The starting design was a nanobody modelled against a bacterial gamma-glutamylcyclotransferase. It laid its CDR3 loop along the target's N-terminal segment and rested part of its framework on neighbouring strands. Every structure described here, like every gain, loss or neutral effect, was a computational estimate rather than a measurement.

Target sequence: MSDSPRRLYFAYGSNLSRAQMAERCPAALPLAPYALGGHRLEFVGAGTARWGRGGVATVVPQSGSSVPGALWLLTPECEAALDHFEGIASGHYFRDEQLMQHDGNPVLIYIATAERGAANKPNRKYLDVIREGYVNWQLDTAGLDALEHYGLDEGWPPA

Starting nanobody: QVQLQESGGGLVQAGGSLRLSCAASRSIDSIISMNWYRQPPGMQRELVATIGRGGGTDYADSVKGRFTISRDRARNTVYLQMNSLKPEDTGVYYCNAVLKIPGTLYFYAYWGQGTQVTVSS

Residues were numbered sequentially along each chain, without an antibody numbering scheme. In CDR3, F107 made a backbone-to-backbone hydrogen bond with target R6 and packed against target L8 and N105, while binder Y106 covered target P5, R6 and R7. From the framework, Y37 hydrogen-bonded to the backbone of target P30, L47 met target L31, and W111 touched target M1 and L29.

The first candidate combined I32N and Y108F, and their predicted effect on binding, judged against the starting design, was a reduction. I32, in CDR1, had packed against target L8 and H102, and Y108, in CDR3, against target S4 and P5. The mutant could not be placed reliably. A polar asparagine may have suited the leucine neighbour poorly, but the loss of the tyrosine hydroxyl was not tested separately. The starting design remained the incumbent, the best so far.

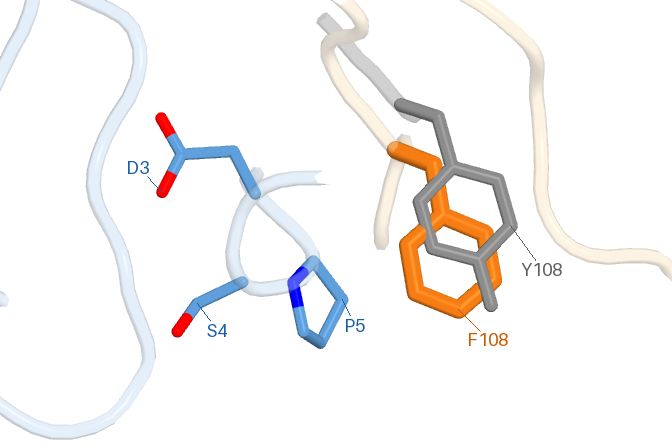
Y108F beside target D3, S4 and P5, with the old side chain gray, the new one orange and target residues blue. In every panel, a dashed line is a polar contact in that particular model; the text goes by what most predictions agree on, which may be fewer bonds.

F107W and Y110T together made predicted binding weaker. Both lay in CDR3, where F107 had sat against target L8 and N105, and Y110 against target S2. No dependable pose emerged, so crowding by the larger tryptophan and lost packing from the smaller threonine were only possible explanations.

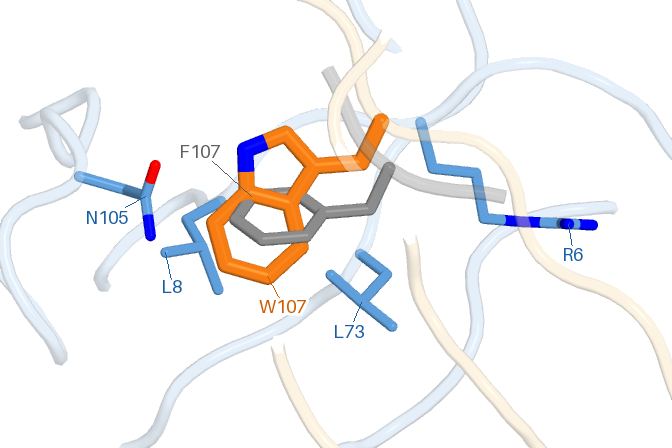
F107W with target R6, L8, L73 and N105.

V98Q rendered the binder less potent in the prediction. This CDR3 valine had packed against L73, on a target strand. The model gave no trustworthy arrangement for the mutant, but a longer, polar glutamine plausibly fitted badly where two hydrophobic side chains had met.

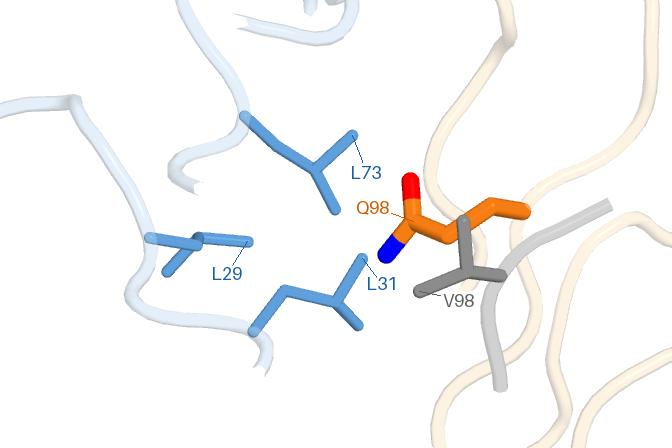
V98Q near target L29, L31 and L73.

Introduced together, I101V and Y110N were a setback for computed binding. Each shortened a CDR3 side chain, I101 having touched target P5 and Y110 target S2. Either might have loosened the hold on the target's N-terminus, though the new complex was too uncertain to show it.

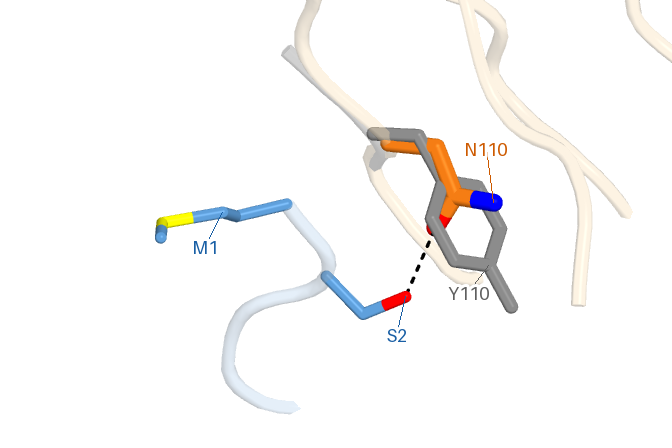
Y110N next to target M1 and S2.

With K100Y, the expected result was a loss of binding. K100, in CDR3, had both packed against target N105 and hydrogen-bonded to it. A rigid ring may have been unable to copy what the flexible lysine did, but there was no reliable pose to check.

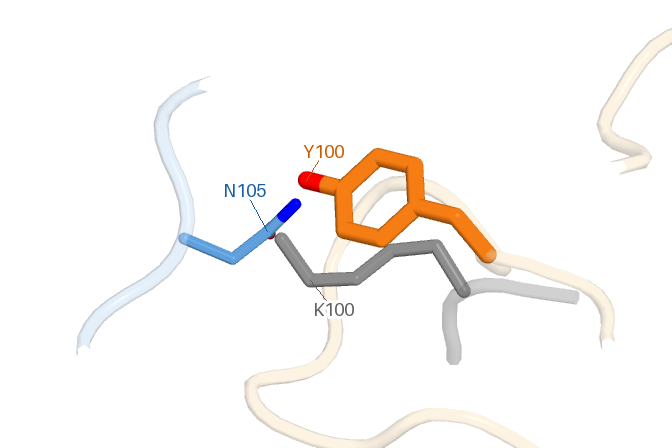
K100Y alongside target N105.

The predicted effect of A109D, judged against the incumbent, was a large improvement. The CDR3 alanine had only grazed target M1, D3, R6 and L29, whereas aspartate packed against R6 and formed a salt bridge with it. Pairing a negative charge with an arginine already held by its backbone probably explained much of the gain.

The nanobody also shifted. Its I32 moved onto target L31, and its N35 and L47 met target L29. In exchange, I32 left target H102, and binder Y37 and D61 lost their hydrogen bonds to target P30 and Q138. A109D was carried forward.

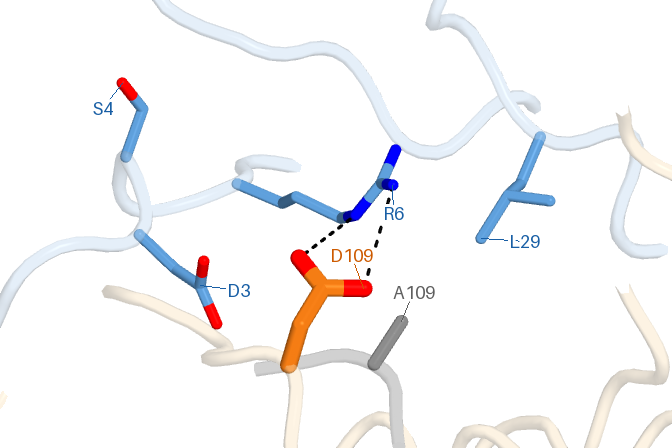
A109D among target D3, S4, R6 and L29.

Y108R made modelled binding stronger. The tyrosine had rested on target P5, yet the arginine found no lasting partner. Nearby, binder L105 gained packing against target R7, which may have helped, but the contacts did not clearly explain the result. R108 joined D109 in the incumbent.

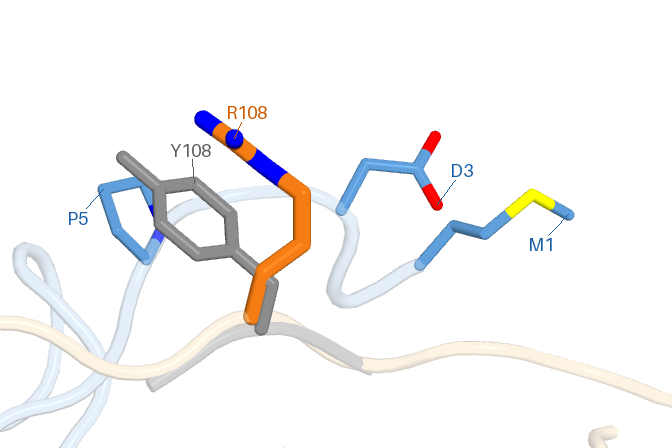
Y108R with target M1, D3 and P5.

R53N left the binder's predicted potency about where it was. In CDR2, a salt bridge to target D103 became a hydrogen bond to the same residue, and binder I32 picked up contact with target L8. These interactions may have made up for the lost charge pair. The incumbent kept R53.

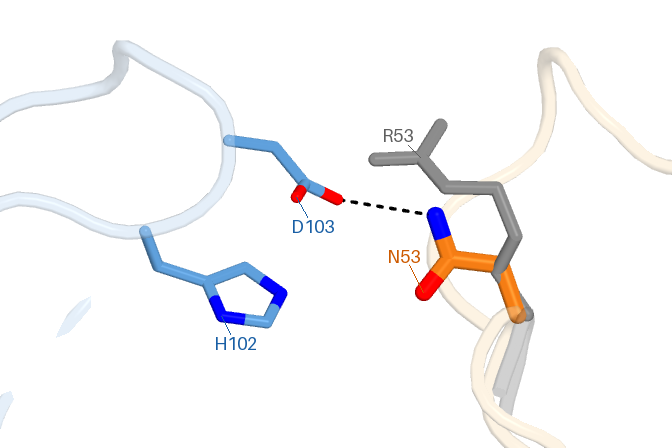
R53N beside target H102 and D103.

Introduced as a pair, G56Y and D58Q were an improvement for computed binding. In CDR2, the glycine had made no stable contact, while the tyrosine reached target A32 and P33 on a strand and W137 on a helix. Binder position 58 traded a salt bridge with target R18 for a hydrogen bond and packing, and stayed against target P30. Covering a largely nonpolar patch with a ring seemed a likely benefit, although neither mutation was tested alone. Both were carried forward.

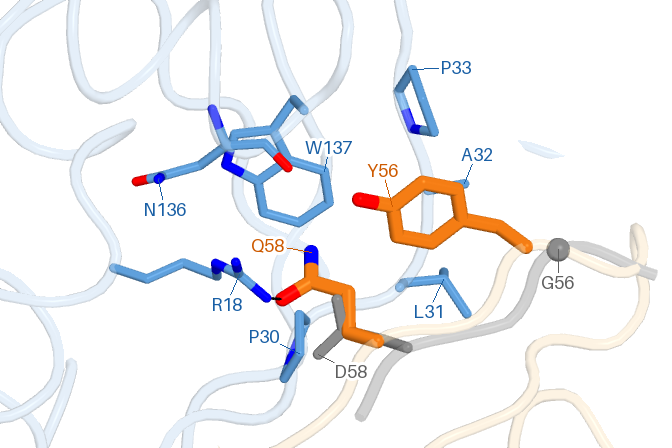
D58Q and G56Y with target R18, P30, L31, A32, P33, N136 and W137.

With Q58D and L105P, the expected result was essentially no change in binding. Aspartate restored the salt bridge to target R18, and binder Y56 gained a hydrogen bond to that arginine and contact with target L31. In CDR3, proline kept the leucine's contact with target P106 but lost the one with R7. The mutations may have cancelled out, or each may have mattered little. Neither was kept.

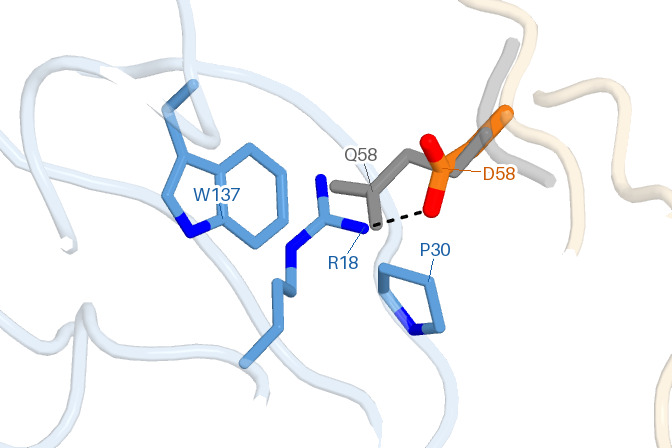
Q58D near target R18, P30 and W137.

Judged against the incumbent, the predicted effect of Y106W with F107Q was a large reduction in binding. Tryptophan retained the tyrosine's contacts with target P5 and R7 and added R6. Glutamine preserved the backbone hydrogen bond to target R6 but lost all of the phenylalanine's packing against R6, L8, L73 and N105. That pointed to the missing phenyl ring as the likelier cause, though the paired change could not prove it. The incumbent stood.

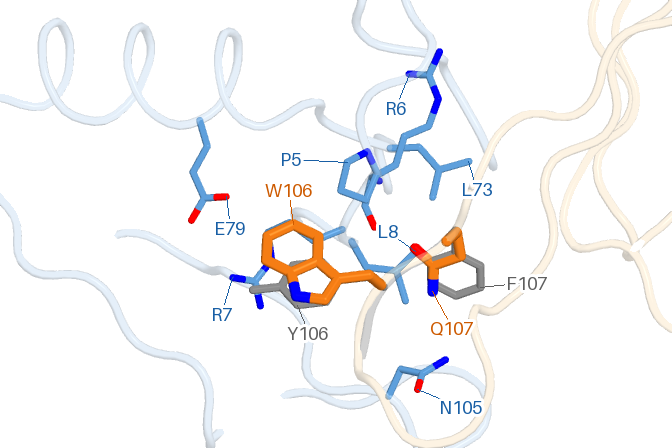
F107Q and Y106W with target P5, R6, R7, L8, L73, E79 and N105.

R53N, tried now in the design carrying Y56 and Q58, made predicted binding no different. This time the asparagine only brushed target H102 and D103, while binder I32 gained packing against target L8 and L73. The salt bridge to D103 again appeared dispensable, perhaps because nearby packing compensated. R53 stayed.

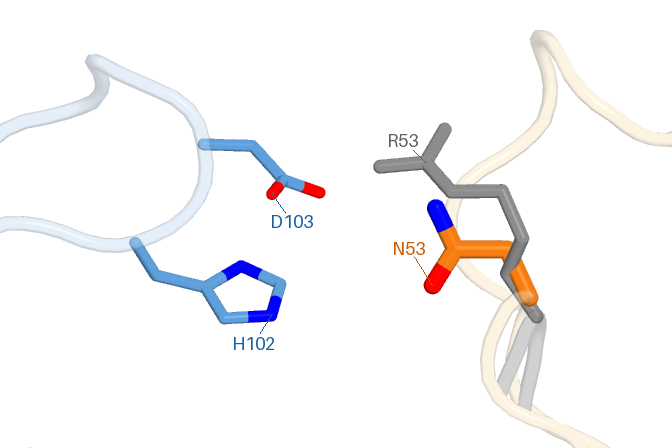
R53N shown with target H102 and D103.

Introduced together, G52L and F107M were a severe setback for modelled binding. G52, in CDR2, had lain just within reach of target L31, and binder F107 had been nestled against target R6, L8, L73 and N105. Leucine may have needed too much room, or methionine may have replaced the flat ring poorly. Without a credible pose the two could not be distinguished, and both were dropped.

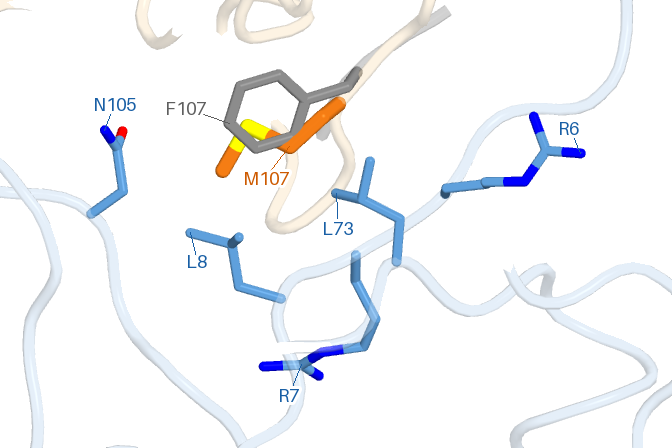
F107M among target R6, R7, L8, L73 and N105.

With Q58Y, the expected result was no appreciable change in binding. Tyrosine packed against target R18 and P30 as glutamine had, but without the hydrogen bond to R18. This suggested that the position did not depend on one particular polar interaction. Q58 was retained.

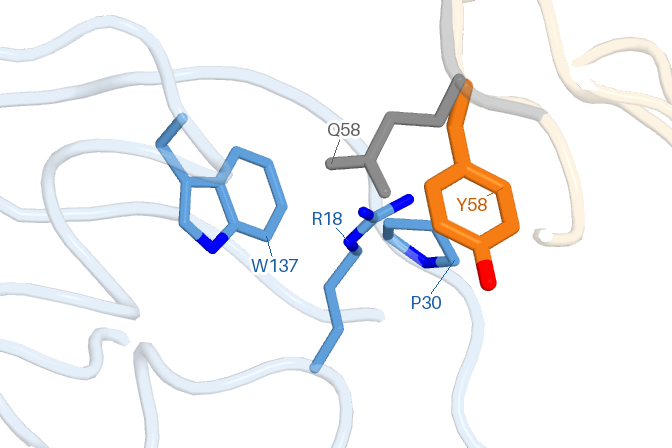
Q58Y beside target R18, P30 and W137.

The computed effect of Y59D on binding was neutral. The CDR2 tyrosine had scarcely reached target R18, and the aspartate hydrogen-bonded to that residue through its backbone. Neither side chain seemed to contribute much to the interface, and the mutation was not kept.

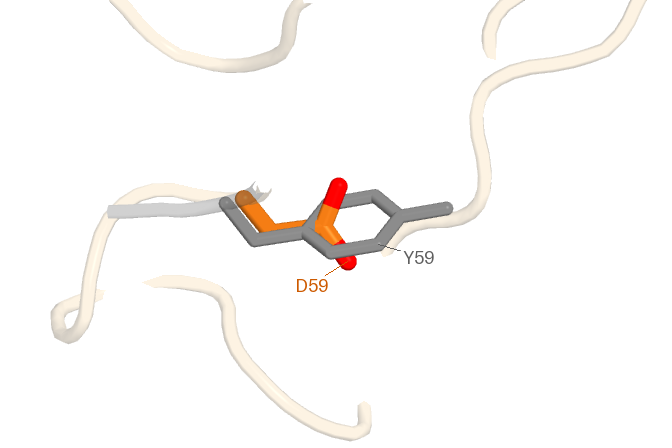
Y59D, with no target residue close enough to be drawn.

The best design overall carried G56Y, D58Q, Y108R and A109D. It ranked far above the start in predicted binding, and its interface was modelled with confidence.

Final nanobody: QVQLQESGGGLVQAGGSLRLSCAASRSIDSIISMNWYRQPPGMQRELVATIGRGGYTQYADSVKGRFTISRDRARNTVYLQMNSLKPEDTGVYYCNAVLKIPGTLYFRDYWGQGTQVTVSS

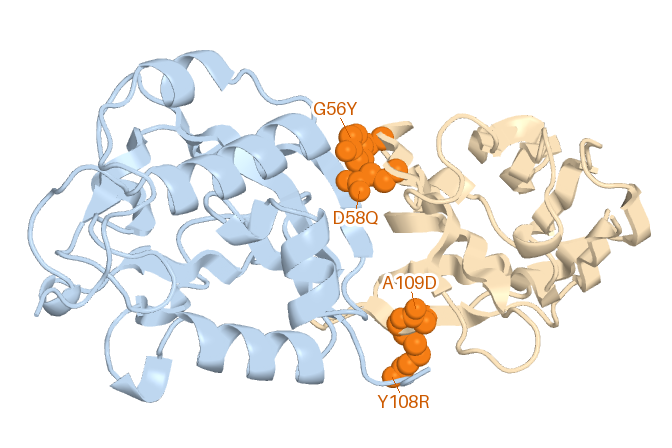
The whole final complex, with the target pale blue, the binder pale orange and the side chains that differ from the start as orange spheres.

Taken together, the predictions favored a binder that held target R6 in two ways, through an acidic side chain at position 109 and a backbone hydrogen bond from position 107. They favored phenylalanine at 107, against target L8 and L73: every candidate that replaced it fared worse, although each also carried another mutation. At binder position 108 they preferred arginine to tyrosine, for no clear structural reason.

In CDR2 they favored Y56 and Q58 as a pair, with the aromatic ring over target A32, P33 and W137, while binder positions 53, 58 and 59 tolerated the alternatives tried. In the starting pose, they preferred a small hydrophobic valine at 98 against target L73 and a hydrogen-bonding lysine at 100 against target N105. The changes to avoid, by these estimates, were a long polar side chain at 98, an aromatic ring at 100 and, most of all, combinations that gave up the packing of F107.